Designing a minibinder against a ChpT histidine phosphotransferase domain

The surface this binder covers is mostly helical, with a stretch of leucines and glutamates at one end and polar residues and loops at the other. It belongs to a Rhodosalinus protein containing a histidine phosphotransferase ChpT C-terminal domain. However believable they look, all structures and binding effects here are computed, not measured.

Target sequence: MLDCTCPTPQSGRSGWRTSMPGSRSALRSFMSVVPDTVAPEPSAELAALIGARICHDLVSPVGAIANGLELLSLEGGAASGPELQLVAESCASAQSRLAFFRVAFGARAGAEALSASEAARLAQGYLGDTQLDLDWTVTAAVARAEAQLAFLGVMCAEATLPRGGALRVAREDGRWRLTAEGPRILADTAGWELLQGAKAPEPGDVPPAQVEFVLLALLATQSGRSPEAALESESLRLTI

Starting binder, 73 residues: MIEKTFNFEVSNERDARMFLRFFRIFTRKFGLDVSLTLEELKRKLASAEYGILVLPYKTEKGNFSLRVEETER

Modelled complex:
Amino acid sequence: MLDCTCPTPQSGRSGWRTSMPGSRSALRSFMSVVPDTVAPEPSAELAALIGARICHDLVSPVGAIANGLELLSLEGGAASGPELQLVAESCASAQSRLAFFRVAFGARAGAEALSASEAARLAQGYLGDTQLDLDWTVTAAVARAEAQLAFLGVMCAEATLPRGGALRVAREDGRWRLTAEGPRILADTAGWELLQGAKAPEPGDVPPAQVEFVLLALLATQSGRSPEAALESESLRLTI
Amino acid sequence: MIEKTFNFEVSNERDARMFLRFFRIFTRKFGLDVSLTLEELKRKLASAEYGILVLPYKTEKGNFSLRVEETER
């Protein structure tokens, strides 16, 4: 019963490995023996990227709250409709994004499943001030770990359609199917290169604004999945 | 005479729309006959030195500036 001090160099040296298809149990045992381990010092870098993404996403709604409150104070502090409405809506936007991030970036174990309607509500709340129209077609309850993968996929789709469009989320044959259409698809990004399997996933391979791509790739691999993507000039399909 | 700067950071279209929402409330509150579309804002930010756009306004209640900084995150 020795030493709980050093999880050691294995965690720091090896690149990430994509898991092989086939038996999940056997693959997990086999991957434990393989020298390419998946949890080196990049775990701290990933945590920093997730933190930066969450903070960045909240800057605008929190700033709008603060600026709306300052506008209210300029007229003697009396509430007026438009300023108070801006504050209330900015607060709701921040709350919606936080609720979504608690699933997308949250712990996978120990949490209760989400109903289909709650999952749809959370995803819609995240997309609510974008031009991306959501069609959440899943009607069954969703395990938290599965919702996490889907929500990361929603973030990837949103990042990929800067001019909006339509996003459909379905569950087919035990996999997530996200399909999107829009006037512009940002396909030439480090995040998509990573998800399409061009490289092993490492946190440093993407800017902080693309952390969802790295996290999706890592968690899908840990779940024995290989995400598949097809990106065209006006359409996207992501299978997780 | 009040002088105040309202600061905003914009890194994506969502942030830009939040600023434009404030802009509309601000300009209406002070009777300013100006407007700004999303495309005009993007163009102004693209041409702004260091990605910082400062929009000054003189009103009966004071001098206000809306400072919008484009960030890369």

The binder's first strand lies along target Val59, Asn67 and Glu70, while its first helix runs from target Ser60 and Arg97 toward Leu71 and Leu86. Every change is made in the binder, and each mutant is built from and compared with the current lead, initially the starting design.

Problem. Explain briefly how Phe30His changes predicted binding.

Solution. It erodes predicted binding. Both rings, on the binder's first helix, only graze target Leu71 and Leu74. Histidine is smaller and more polar, and probably suits these leucines less well.

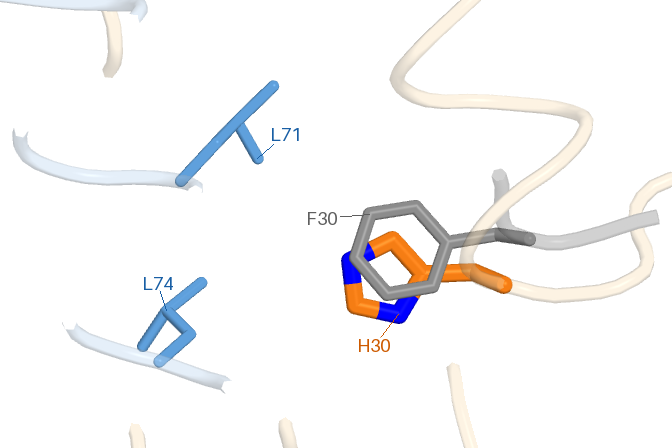
Phe30His beside target Leu71 and Leu74, with the old side chain gray, the new one orange and target residues blue. Dashes in these pictures mark polar contacts in a single prediction; a bond that most other predictions lack is treated as absent in the text.

Problem. True or false: with Arg14Asp, the binder is expected to bind less well than the current lead.

Solution. True, predicted binding falls. This first-helix arginine rests against target Arg97 despite their like charges. Aspartate hardly reaches target Arg97 or Thr130, and the pose shifts. The long side chain seems to be worth more than relief from repulsion.

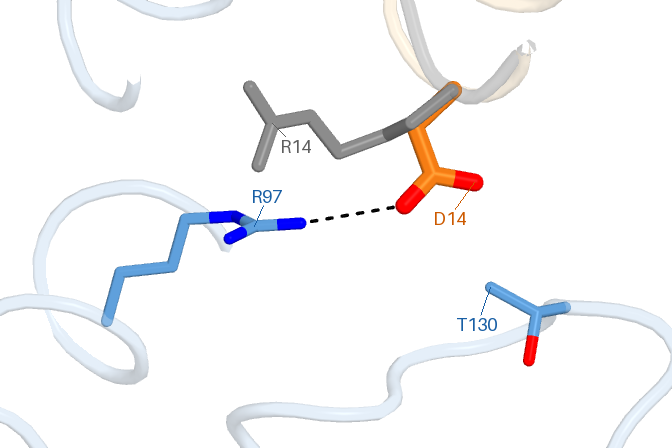
Arg14Asp near target Arg97 and Thr130, with the old binder laid onto the new pose.

Problem. Is Ser11Tyr bad news for predicted binding?

Solution. No, it is neutral. The loop serine just brushes target His56, whereas tyrosine lies against target Ala209. The new contact brings no evident gain, and the lead stays.

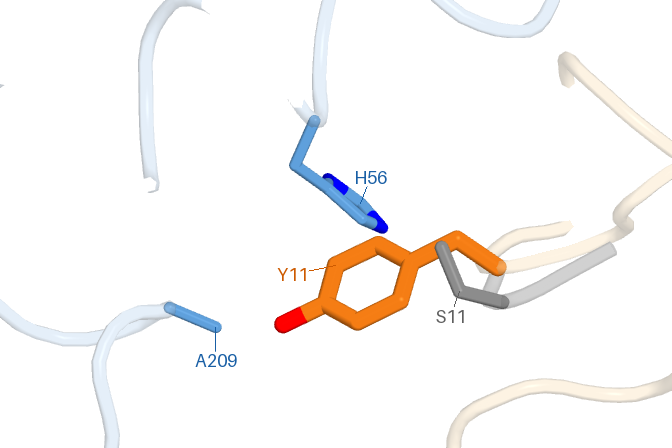
Ser11Tyr with target His56 and Ala209.

Problem. If Asn7Phe + Glu9Asp + Thr71Ile were the only differences from the current lead, would predicted binding remain the same?

Solution. No, it would decrease, and no reliable pose emerges. In the lead's first strand, Asn7 makes a backbone hydrogen bond to target Asn67 and Glu9 touches target Val59; the binder's loop residue Thr71 skims target His56. The strand's fit may be disturbed, but no single change can be blamed.

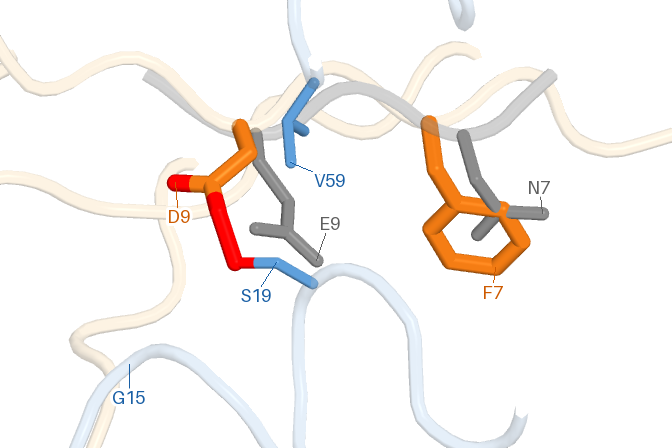
Glu9Asp and Asn7Phe with target Gly15, Ser19 and Val59.

Problem. What does Ala46Ser do to predicted binding?

Solution. It leaves predicted binding about as it is. Neither residue, on the second helix, keeps a steady contact with the target. Binder Phe30 settles against target Leu71, without apparent benefit.

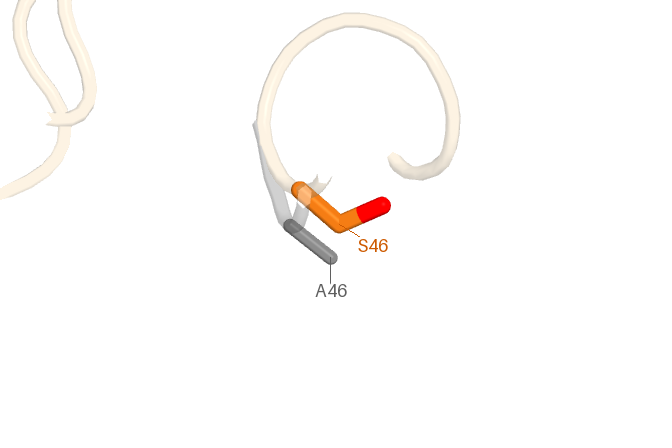
Ala46Ser, with no target residue close enough to draw.

Problem. True or false: Met18Arg weakens predicted binding.

Solution. False, it is predicted to bind about as well. Like methionine, the first-helix arginine covers target Pro61 and Ala64, and it adds hydrogen bonds to target Ser60 and Ser93. Elsewhere, binder Glu13 and Arg14 form salt bridges with target Arg163 and Glu158, while binder Lys42 nears the like-charged Arg163. The cost of partly burying a charge may offset the gains.

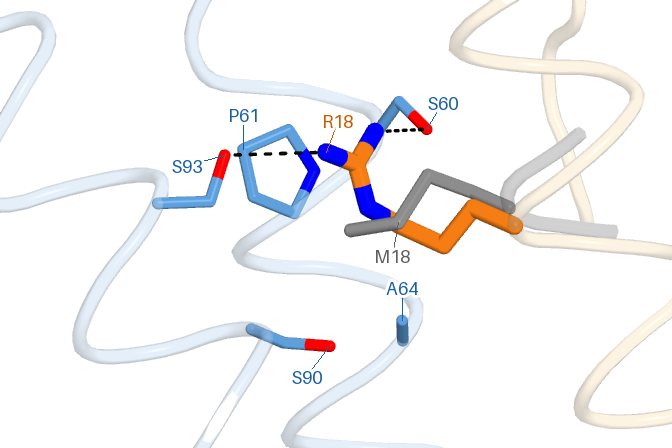
Met18Arg among target Ser60, Pro61, Ala64, Ser90 and Ser93.

Problem. Should we expect Phe22Tyr to hurt binding?

Solution. Yes, predicted binding suffers, and the pose becomes uncertain. Phe22, in the first helix, nestles against target Asn67, Leu71 and Leu86. An added hydroxyl plausibly lacks room or a partner in this largely nonpolar spot.

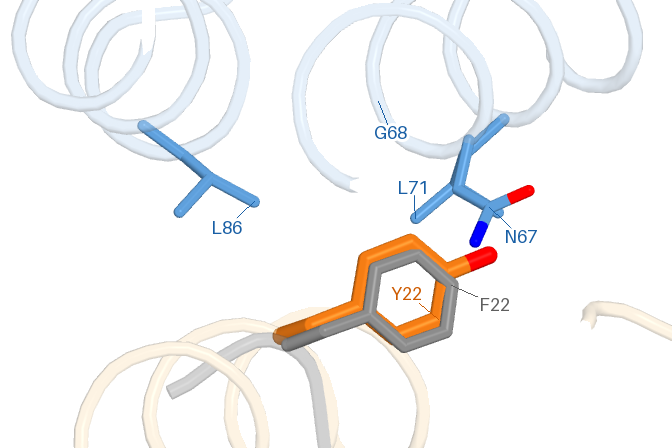
Phe22Tyr with target Asn67, Gly68, Leu71 and Leu86.

Problem. With Met18Ile as the only difference, would predicted binding hold steady?

Solution. Yes, roughly. Isoleucine gives up methionine's contact with target Pro61 and only grazes Ser60 and Ala64, while binder Phe30 gains contact with target Leu71. Methionine apparently contributes little that cannot be replaced.

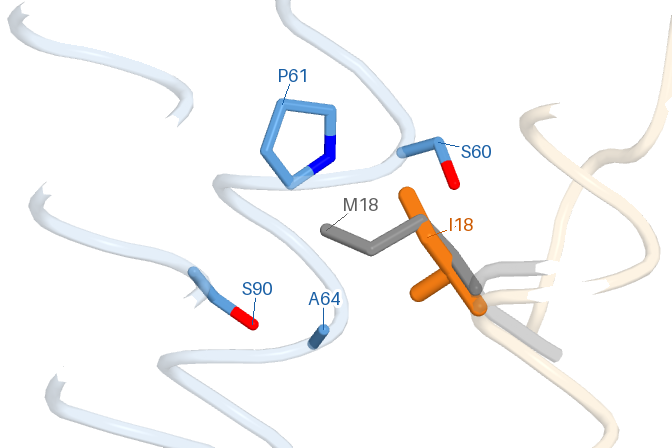
Met18Ile with target Ser60, Pro61, Ala64 and Ser90.

Problem. Explain briefly the predicted effect of Asp15Tyr.

Solution. Predicted binding drops. The first-helix aspartate sits against target Ser60. Tyrosine touches target Ser60 and Pro61 and hydrogen-bonds to Arg97 and the Asp57 backbone. Other hydrogen bonds appear, but binder Phe6 loses target Leu71. The contacts do not clearly explain the drop; more of them need not mean a better design.

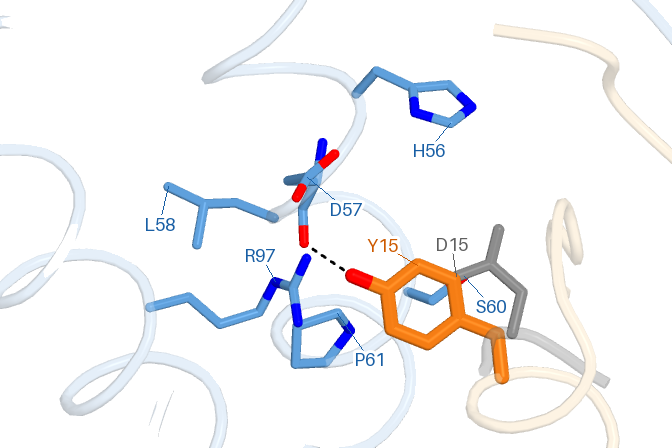
Asp15Tyr with target His56, Asp57, Ser60, Pro61 and Arg97.

Problem. True or false: Phe8Tyr + Arg14Glu + Phe22Asn is predicted to bind less well than the current lead.

Solution. True, far less well, with no trustworthy pose. In the lead, strand residue Phe8 meets target Asn67, Arg14 meets target Arg97, and Phe22 meets target Asn67 and two leucines. The result fits the earlier single changes at positions 14 and 22, though the loss cannot be apportioned.

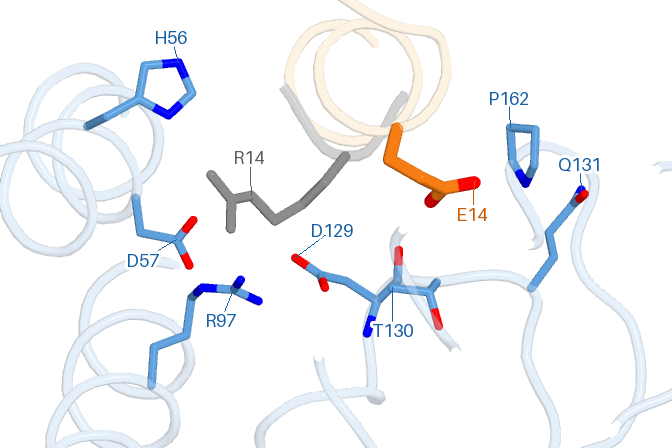
Arg14Glu laid onto the earlier pose, near target Asp57, Arg97, Asp129 and Thr130.

Problem. Is Asp15Leu + Arg21Lys + Thr71Lys bad news for predicted binding?

Solution. Yes, predicted binding suffers badly, and the binder cannot be placed with confidence. The changes affect Asp15 beside target Ser60, the first-helix salt bridge from Arg21 to target Glu89, and Thr71 near target His56. Leucine cannot make aspartate's hydrogen bonds and lysine has less reach than arginine, but neither explanation is tested alone.

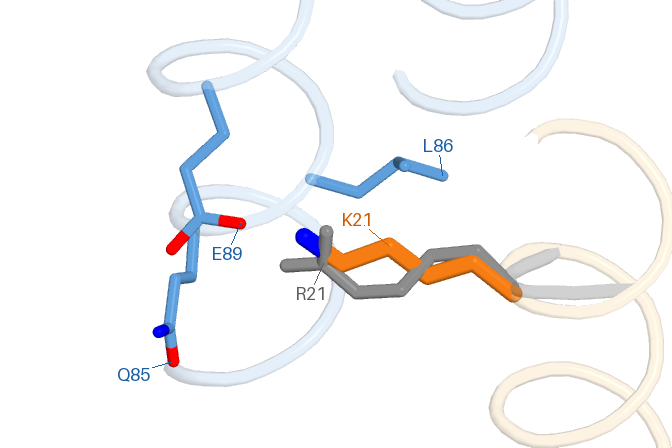
Arg21Lys laid onto the earlier pose, near target Gln85, Leu86 and Glu89.

Problem. Would predicted binding remain the same with Glu13Asp + Arg73Met?

Solution. No, it would increase, and this mutant becomes the current lead. First-helix Glu13 hardly touches target Gln131 and Pro162, whereas aspartate hydrogen-bonds to target Trp16. At the binder's tail, arginine only skims target His56 and Ala209, but methionine tucks against target Arg53, His56, Pro208 and Ala209. An uncharged, flexible chain may fit better beside that arginine and proline. Binder Phe30 also gains target Leu71. The two changes share the credit.

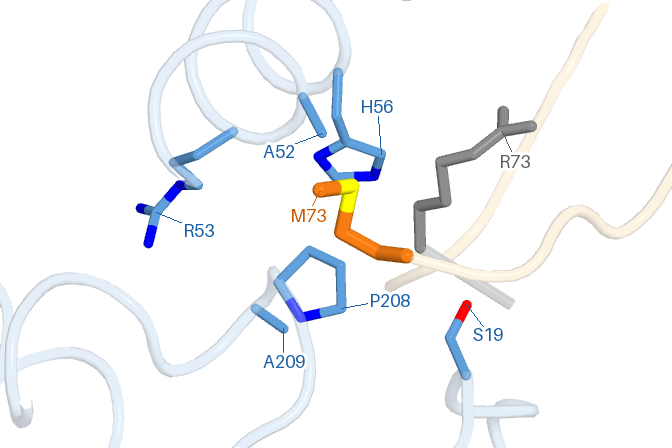
Arg73Met with target Arg53, His56, Pro208 and Ala209, the old binder laid onto the new pose.

Problem. How does Phe8Trp change predicted binding?

Solution. Hardly at all, so the lead stays. The larger ring keeps target Asn67 and reaches Ala64, while binder Asp15 and Met18 gain contacts around target Ser60. This strand position appears to tolerate extra bulk without rewarding it.

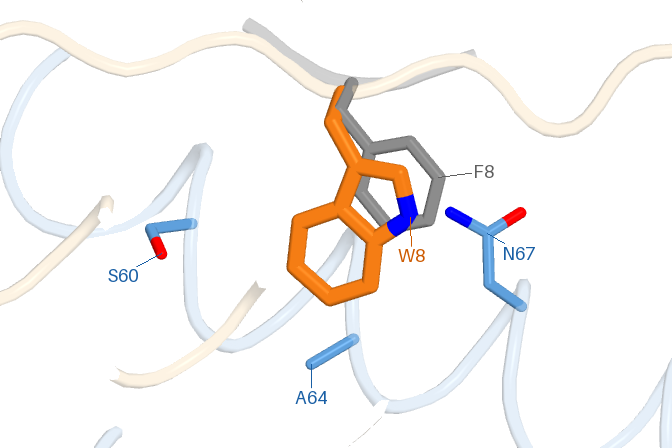
Phe8Trp with target Ser60, Ala64 and Asn67.

Problem. True or false: with Phe8Met + Phe22Asn, predicted binding falls short of the current lead's.

Solution. True, by a wide margin. Met8 makes no lasting target contact. Asn22 touches target Ala64 and hydrogen-bonds to Asn67, but abandons Leu71 and Leu86. The pose shifts, and binder Phe6 loses target Asn67 and Glu70. New polar contacts apparently cannot make up for removing both rings, whose separate roles remain unresolved.

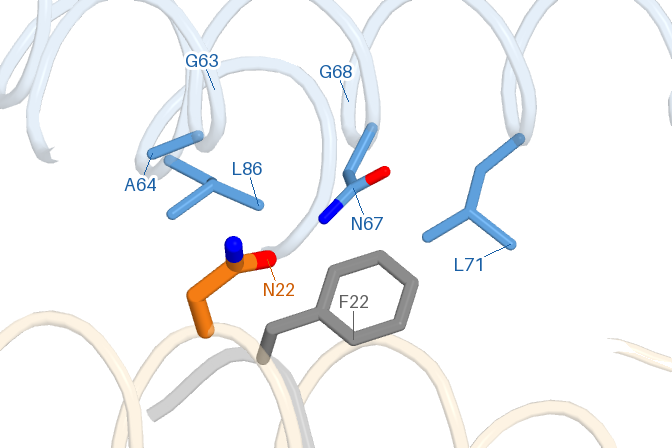
Phe22Asn with target Ala64, Asn67, Leu71 and Leu86.

Problem. Is Phe26Glu expected to harm binding?

Solution. Yes, predicted binding falls sharply. Glutamate still touches target Leu71 from the first helix, as phenylalanine does, but puts a charge against a greasy side chain. Binder Lys29 and Phe30 lose that leucine, and binder Arg21 loses target Leu86. The nonpolar cluster seems to loosen, despite contacts gained elsewhere.

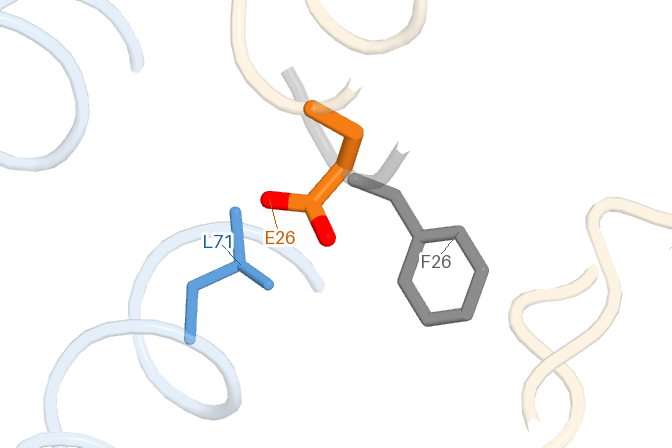
Phe26Glu beside target Leu71.

Problem. If Met18Tyr + Lys42Arg + Glu72Arg were the only differences, would predicted binding stay the same?

Solution. No, it would rise, and all three changes pass into the current lead. Where methionine touches target Ala64, tyrosine spans Ser60, Pro61, Ala64 and Asp129 and hydrogen-bonds to that aspartate. Second-helix residue 42 leaves target Ser14 and Trp16 for a place near the like-charged Arg163. Tail residue 72 loses target Arg17, Thr18 and Ser19. Binder Arg14 and Asp15 gain hydrogen bonds to the target's Asp57 backbone and Ser60, respectively. Tyrosine is the likeliest contributor, but this mutant does not isolate it.

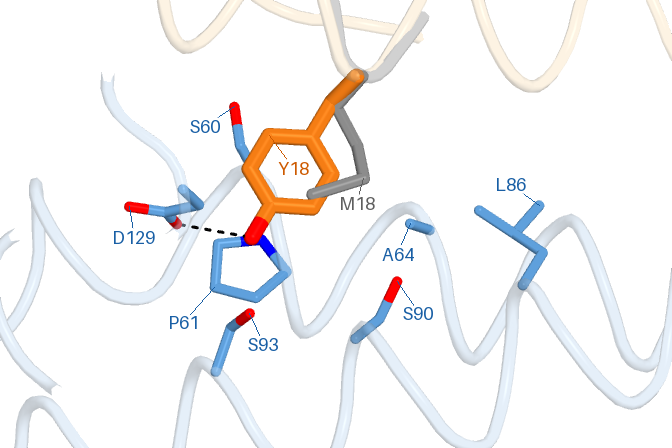
Met18Tyr with target Ser60, Pro61, Ala64 and Asp129.

Problem. Explain briefly how Phe30Trp affects predicted binding.

Solution. It boosts predicted binding and gives a new current lead. Phenylalanine leans on target Leu71, whereas tryptophan lies against Leu74. Binder Arg17 loses a hydrogen bond to the target's Asp129 backbone. Together with the histidine result, this suggests that the leucines favor a large, mostly nonpolar ring.

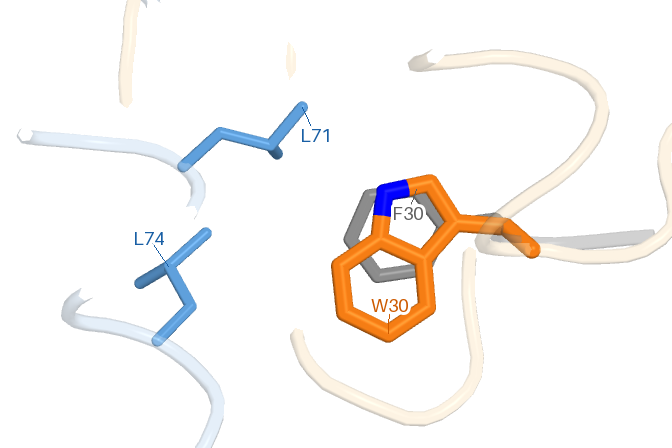
Phe30Trp beside target Leu71 and Leu74.

Problem. True or false: with Tyr18Arg, the binder is expected to bind less well than the current lead.

Solution. True, predicted binding is far weaker. Arginine keeps target Pro61 and Ala64, hydrogen-bonds to Ser60 and Ser93, and forms a salt bridge with Asp129. Binder Arg14 trades its bond to the target's Asp57 backbone for a salt bridge with Glu158. Arginine earlier matched methionine, as did isoleucine, so the gap probably reflects an advantage of tyrosine: a broad ring with an uncharged hydrogen-bonding tip.

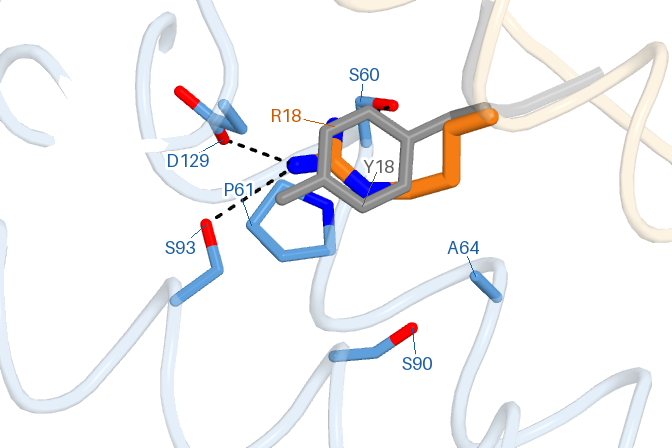
Tyr18Arg with target Ser60, Pro61, Ala64, Ser93 and Asp129.

The best design overall carries Glu13Asp + Met18Tyr + Phe30Trp + Lys42Arg + Glu72Arg + Arg73Met. Its modelled interface is confident, and its predicted binding is far better than the starting design's.

Final sequence: MIEKTFNFEVSNDRDARYFLRFFRIFTRKWGLDVSLTLEELRRKLASAEYGILVLPYKTEKGNFSLRVEETRM

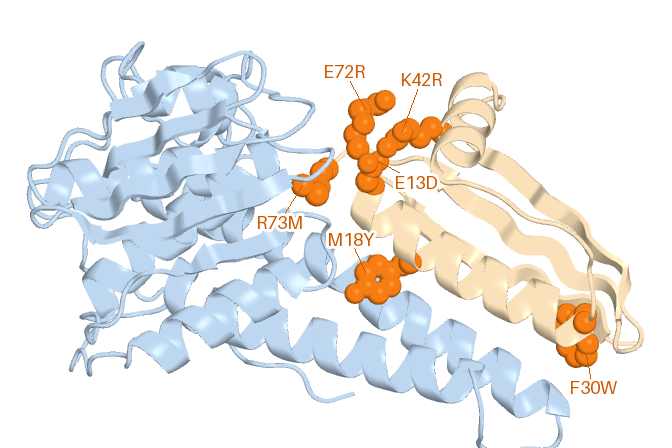
The final complex, with the target pale blue, the binder pale orange and side chains that differ from the start as orange spheres.

The predictions favor nonpolar rings over target Leu71, Leu74 and Leu86: phenylalanine at binder positions 22 and 26, and tryptophan at 30. At the polar end they favor Tyr18 reaching target Asp129, a long Arg14 beside target Arg97 and Asp129, and a small Asp15 bonding to target Ser60. Met73 near target His56 and Ala209 looks useful, though it is never tested alone. The final model also retains the first strand along target Asn67, where position 8 accepts phenylalanine or tryptophan, and salt bridges from binder Lys4, Arg21 and Lys29 to the target's glutamates.

The predictions argue against putting charge or small polar groups on the leucines, adding a hydroxyl at 22, placing aspartate at 14 or tyrosine at 15, and trading the ring at 18 for arginine, however many new polar contacts result.